Q: How can a small protein grip a surface where greasy side chains and an exposed strand lie among charged groups? That is the problem at this site on the Xcc1710-like domain-containing protein from Rhodospirillales.

The target: MPPLRELDQAERRIERYGAGGFRISGMSHEGGVLVTSGRVAPWSVAALDALDAAAMAPLIARRDDYEFVLIGCGAQFGLLPKAAKQALRDAGIRFDVMDTGAACRTYNVLVAEGRRVAAALLPVP

The starting minibinder, 79 residues long: MKFLDDKKAYIIKQTLEKLLEKYYNSPDNQYYVIFDMMEDRFHIIRGGKRAFIDIPPDEDVTKKELKKMLKKVIKEMKQ

The predicted pose of the binder on its target:
Amino acid sequence: MPPLRELDQAERRIERYGAGGFRISGMSHEGGVLVTSGRVAPWSVAALDALDAAAMAPLIARRDDYEFVLIGCGAQFGLLPKAAKQALRDAGIRFDVMDTGAACRTYNVLVAEGRRVAAALLPVP
Amino acid sequence: MKFLDDKKAYIIKQTLEKLLEKYYNSPDNQYYVIFDMMEDRFHIIRGGKRAFIDIPPDEDVTKKELKKMLKKVIKEMKQ
């Protein structure tokens, strides 16, 4: 059993998604979210095709908090725009892109295995 | 550095996921696929173990070849 309260408080689990938002660690969040160890922040880009280098800046600023980021790109898989992809590559950030539901499930699995993972999630209806 | 085409990588990832579901996954033993877009490398993950599949960006790979690669890495992961 890990040292109690500290590890449990540092880890976030995505409990539900849909209706334009997420429920994470007992709290509801509207719109996109950036989930890292110990925090949830708004990610104010609403759609995949609007992702650009600027949208990646919050991930890049926190890159020491994670070893890998899962990008949930909405209701269906789609390609990350080239500028967003290049910004992550230029920063040396390891990432994968998948639909938002898959990202939530994969995030929870990796967190449960003790991996330092972030999720950048676009909402779904 | 040459990167695998994004659409091709997605198709390969889906193929690997379908093969895992058909031949290896069970309620008690789930394998996952992650494509590391920075390193251009597929991760096959089960519990605390992982193995890698590398696909040359200039080669077409068949489902049969992917199945053979997957069988090999899973055999190694099972010990």

A: It has to cover nonpolar surface while finding partners for the polar groups it shields from water. At the start, the binder's first strand and following loop lie along target Phe95 and Asp96, while its first helix meets target Phe77, Leu79 and Lys85. All structures and outcomes here are computed, not measured.

Q: Each trial makes replacements in the best binder so far, the parent sequence. Is Lys7Ala + Met37Val predicted to improve binding, or is it a liability?

A: It's a large predicted liability. In the parent sequence, Lys7 rests against target Leu79, while Met37 covers target Phe95, Asp96 and Val97 and makes backbone hydrogen bonds with target Arg89 and Phe95. The variant cannot be placed reliably. Valine branches close to the backbone and may distort that loop, but either replacement could be responsible.

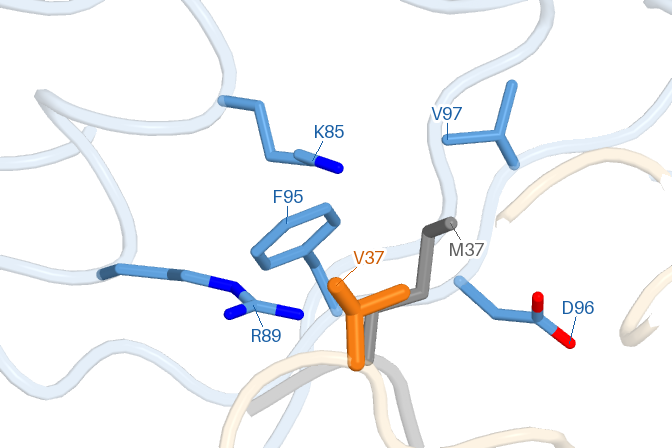
Met37Val, with the old side chain gray, the new one orange, and target Lys85, Arg89, Phe95, Asp96 and Val97 blue. Each close-up shows one of several predicted models, with close polar atoms joined by dashes; the description keeps to bonds found in a majority of the models.

Q: Is His43Asp + Ile45Lys expected to enhance or reduce affinity?

A: Expected to do neither, so the parent sequence stays. On the binder's second strand, Asp43 turns a glancing contact with target Arg94 into a salt bridge. Where Ile45 grazed target Leu110 and Glu113, however, Lys45 puts positive charge near target Arg115. The effects may cancel.

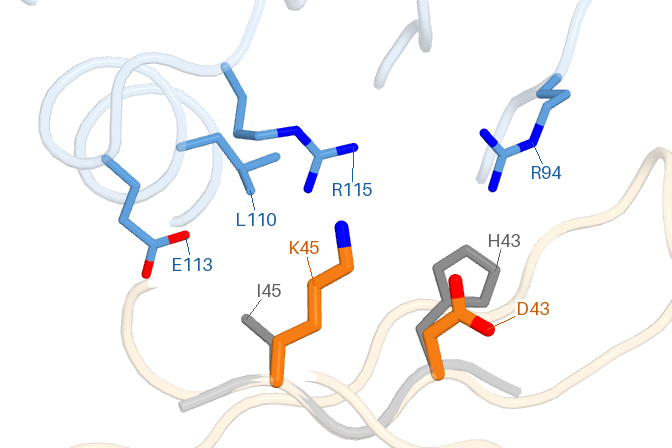
His43Asp and Ile45Lys with target Arg94, Leu110, Glu113 and Arg115.

Q: Does modelled binding survive Met37Val + Gly47Arg intact?

A: No, it weakens. Binder Gly47 only brushes target Glu113 beforehand, and the variant has no dependable bound arrangement. The recurrence of Val37 casts suspicion on it without clearing Arg47.

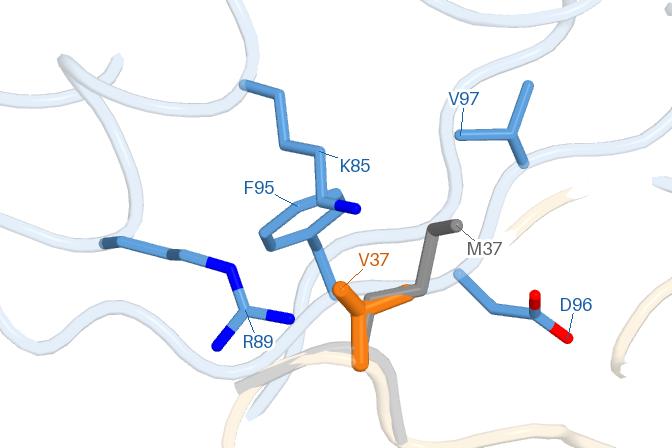
Met37Val beside target Arg89, Phe95, Asp96 and Val97.

Q: Is Ile34Asn + Met38Arg harmful or helpful to the predicted complex?

A: Very harmful. Binder Ile34 sits against target Phe68, Asp96, Thr106 and Leu110, and binder Met38 against target Arg89, Gly92, Ile93 and Arg94. The new contacts are uncertain, but asparagine plausibly sacrifices nonpolar packing while arginine crowds a positive patch.

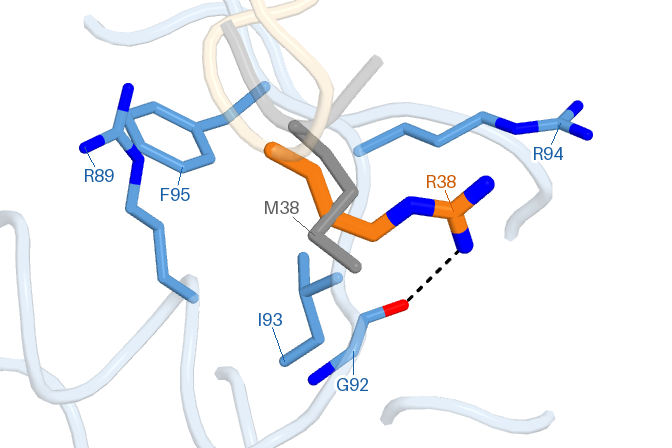
Met38Arg with target Arg89, Gly92, Ile93 and Arg94.

Q: Does Asp6Asn + Ile45Thr improve predicted binding, or is it a liability?

A: It's a liability. In the binder's first helix, Asp6 forms a salt bridge with target Lys85; neutral Asn6 makes a hydrogen bond instead and touches target Leu79. Binder Thr45 skims target Arg115 in place of Leu110 and Glu113. Losing the charge pair may matter, although binder Asp40 gains one with target Arg89.

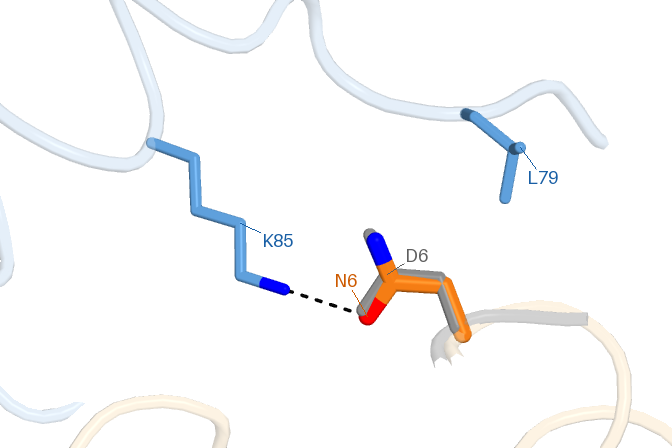
Asp6Asn with target Leu79 and Lys85.

Q: Is Tyr10His + Tyr32His expected to be affinity-enhancing or affinity-reducing?

A: Expected to be enhancing, and both replacements enter the parent sequence. Binder His10, in the helix, meets target Phe77, and binder His32, on the first strand, meets target Val109, just as the tyrosines did. These contacts don't explain the gain.

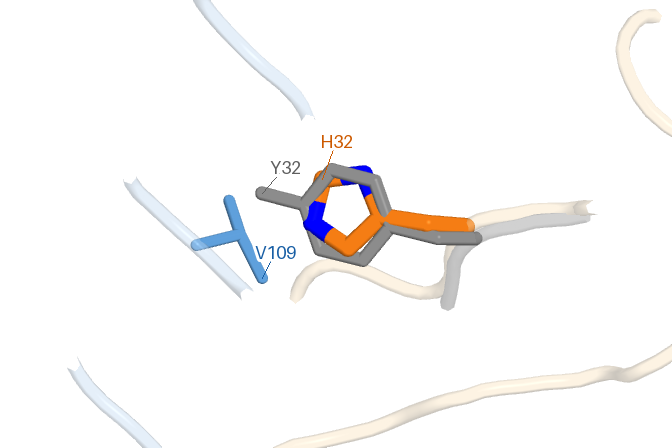
Tyr32His beside target Val109.

Q: Does predicted binding survive His32Trp + Met37Ile?

A: No, it weakens sharply. The parent sequence has His32 on target Val109 and Met37 on target Phe95 and Val97, but no trustworthy complex emerges for the variant. Isoleucine branches where valine does, suggesting the same difficulty, though tryptophan's bulk could contribute.

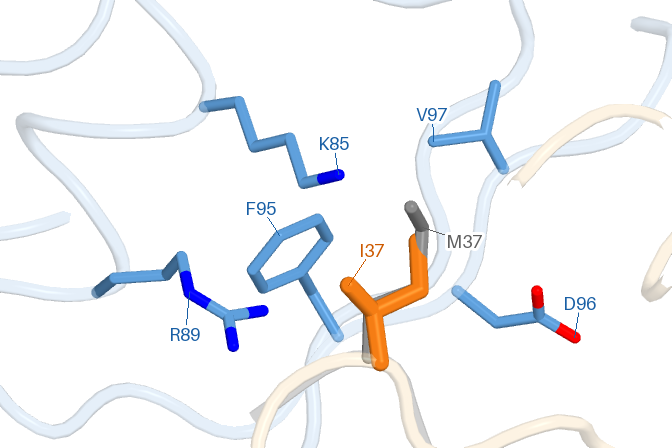
Met37Ile with target Arg89, Phe95, Asp96 and Val97.

Q: Is Asp36Leu + Met38Phe harmful or helpful to the modelled complex?

A: Harmful. On the binder's first strand, Leu36 still touches target Phe68 but cannot keep aspartate's salt bridge with target Arg94. Binder Phe38 leaves target Gly92, Ile93 and Arg94 for Phe95, and binder Met37 loses its backbone hydrogen bond with target Arg89. Both lost charge and an awkward ring may count.

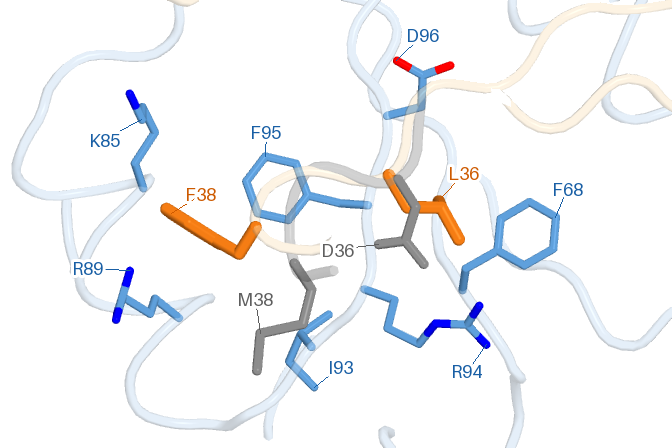
Asp36Leu and Met38Phe with target Phe68, Arg89, Ile93, Arg94 and Phe95.

Q: Is Asp36Pro + Ile45Asn an improvement or a liability?

A: A severe predicted liability. Proline removes the acid that pairs with target Arg94, and asparagine replaces a side chain lightly touching target Leu110 and Glu113. Proline also tends to disrupt strands, but without a reliable placement that explanation remains an inference.

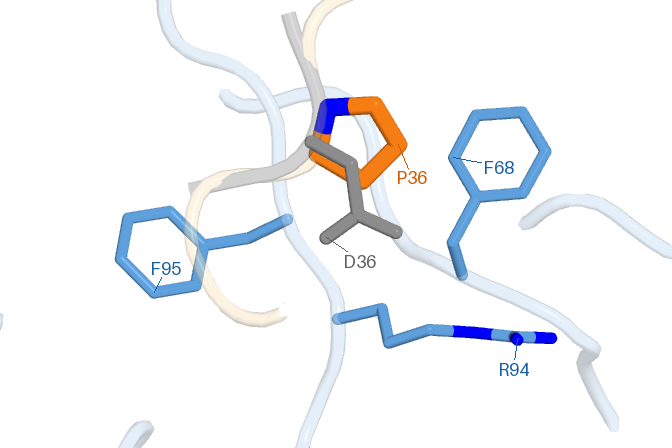
Asp36Pro with target Phe68, Arg94 and Phe95.

Q: Should we expect Phe3Glu + Met38Leu to raise or lower affinity?

A: It's expected to raise it, and this becomes the parent sequence. Binder Phe3 leaned on target Arg89; Glu3 forms salt bridges with target Lys85 and Arg89. Binder Leu38 keeps methionine's packing and adds a backbone hydrogen bond with target Arg89, which also pairs with binder Asp40. Better charge matching probably helps, though neither replacement is tested alone.

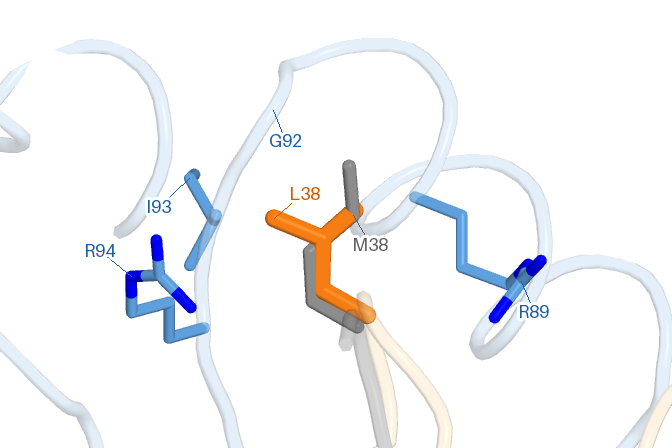
Met38Leu with target Arg89, Gly92, Ile93 and Arg94.

Q: Does computed binding come through Glu3Tyr + Glu39Pro intact?

A: No, it weakens greatly. These loop replacements remove the acids pairing with target Lys85 and Arg89, from position 3, and target Arg94, from position 39. Lost attraction and a stiffened loop are plausible causes, but the variant's position on the target is unresolved.

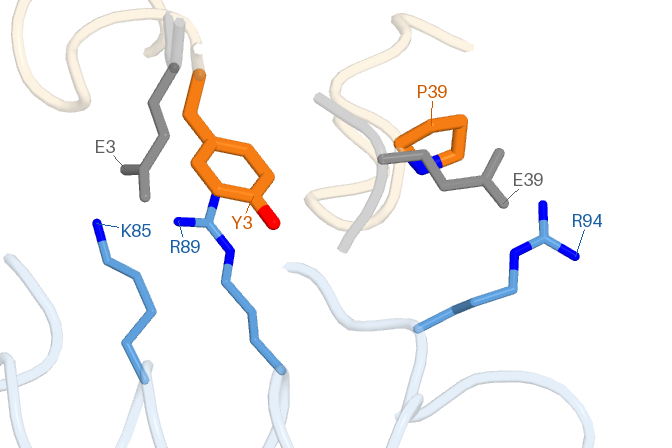
Glu3Tyr and Glu39Pro with target Lys85, Arg89 and Arg94.

Q: Does Leu38Asp + Gly47His help or harm the predicted complex?

A: It harms it badly. Binder Asp38 keeps the backbone hydrogen bond with target Arg89, but of leucine's packing partners only target Ile93 remains. Binder His47 loses glycine's backbone hydrogen bond with target Glu113. Even beside arginines, position 38 seems to need nonpolar coverage more than negative charge.

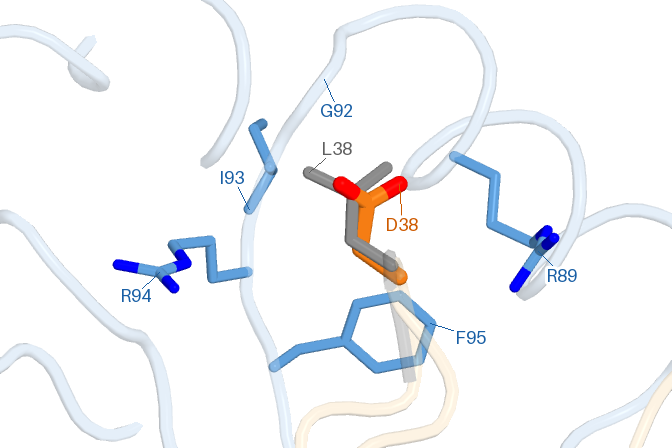
Leu38Asp with target Arg89, Gly92, Ile93 and Arg94.

Q: Does Glu3Asp + Asp36Tyr improve modelled binding, or is it a liability?

A: It's a major liability. The shorter binder Asp3 still pairs with target Arg89 but no longer with Lys85. Binder Tyr36 lies against target Phe68 and Arg94 without the former salt bridge. Reach may matter at one position and charge at the other.

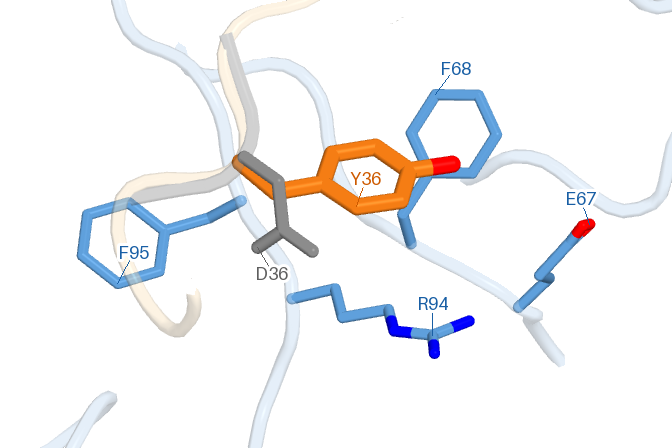
Asp36Tyr with target Glu67, Phe68, Arg94 and Phe95.

Q: Is Ile34Asn + Glu39Trp expected to enhance or reduce affinity?

A: Expected to reduce it. Binder Asn34 stays on target Phe68 and trades packing against target Asp96 for a hydrogen bond. Binder Trp39 touches target Arg94 but loses glutamate's salt bridge. The new hydrogen bond apparently fails to repay the losses.

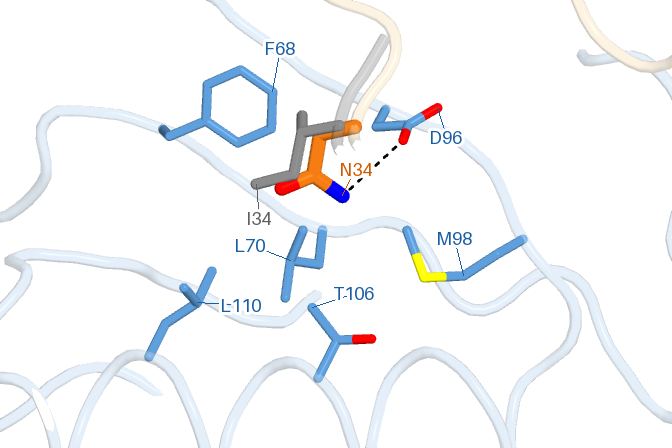
Ile34Asn with target Phe68, Asp96, Thr106 and Leu110.

Q: Does predicted binding withstand Glu3Leu + Asp36Ala?

A: No, it falls steeply. Binder Leu3 rests on target Arg89, while Ala36 leaves target Phe68 and Arg94 and just grazes Phe95. The salt bridges at both positions disappear, which likely explains much of the drop.

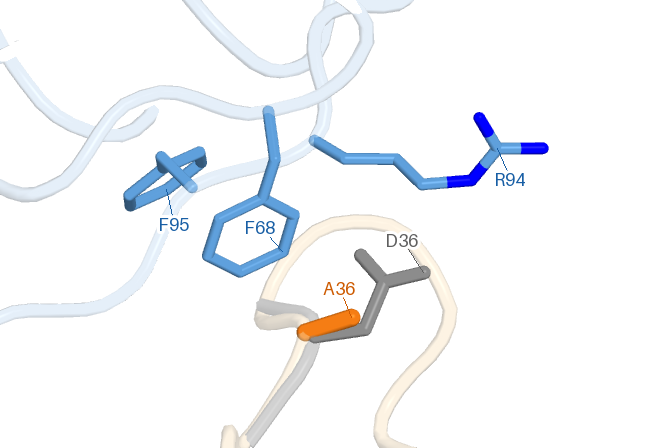
Asp36Ala with target Phe68, Arg94 and Phe95.

Q: Is Met37His + His43Glu harmful or helpful to the complex?

A: Predicted to be helpful, so both are kept. Binder His37 retains methionine's backbone hydrogen bonds and its packing with target Phe95 and Asp96, though not with Lys85 or Val97. Where binder His43 scarcely reached target Phe68, Glu43 forms salt bridges with target Arg94 and Arg115. These may drive the gain, even though binder Glu39 loses its bridge to target Arg94, but no variant isolates Glu43.

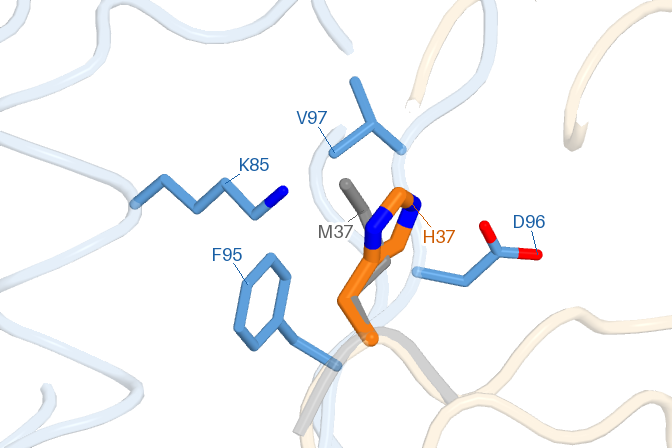
Met37His with target Lys85, Phe95, Asp96 and Val97.

Q: Which design ranks best overall?

A: The one carrying Phe3Glu + Tyr10His + Tyr32His + Met37His + Met38Leu + His43Glu. It is predicted to bind far better than the start, with a confidently modelled interface.

Its sequence: MKELDDKKAHIIKQTLEKLLEKYYNSPDNQYHVIFDHLEDRFEIIRGGKRAFIDIPPDEDVTKKELKKMLKKVIKEMKQ

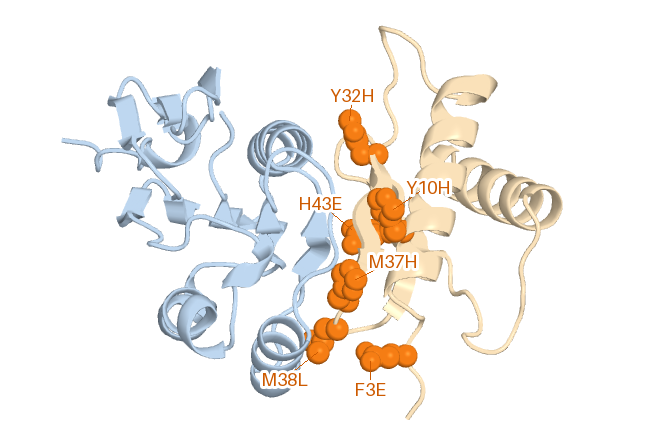
The final complex, with the target pale blue, the binder pale orange, and side chains that differ from the start as orange spheres.

Q: What does this target want from a binder?

A: The predictions favor a closely packed strand and loop, binder positions 34 to 38, surrounded by acids. Binder Phe35 and His37 make backbone hydrogen bonds to the target's strand. Position 34 appears to suit nonpolar isoleucine against target Phe68, position 37 histidine or methionine, and position 38 leucine or methionine. Histidines at binder positions 10 and 32 are favored together, for unclear reasons.

Among the acids, the predictions favor binder Glu3 reaching target Lys85 and Arg89, Asp6 facing target Lys85, Asp36 facing target Arg94, and Glu43 between target Arg94 and Arg115. They disfavor neutralizing the acids at 3, 6 and 36, as well as asparagine at 34, valine or isoleucine at 37, a charged residue or phenylalanine at 38, and proline at 36 or 39. Because the replacements come in pairs, each single-position preference remains an inference.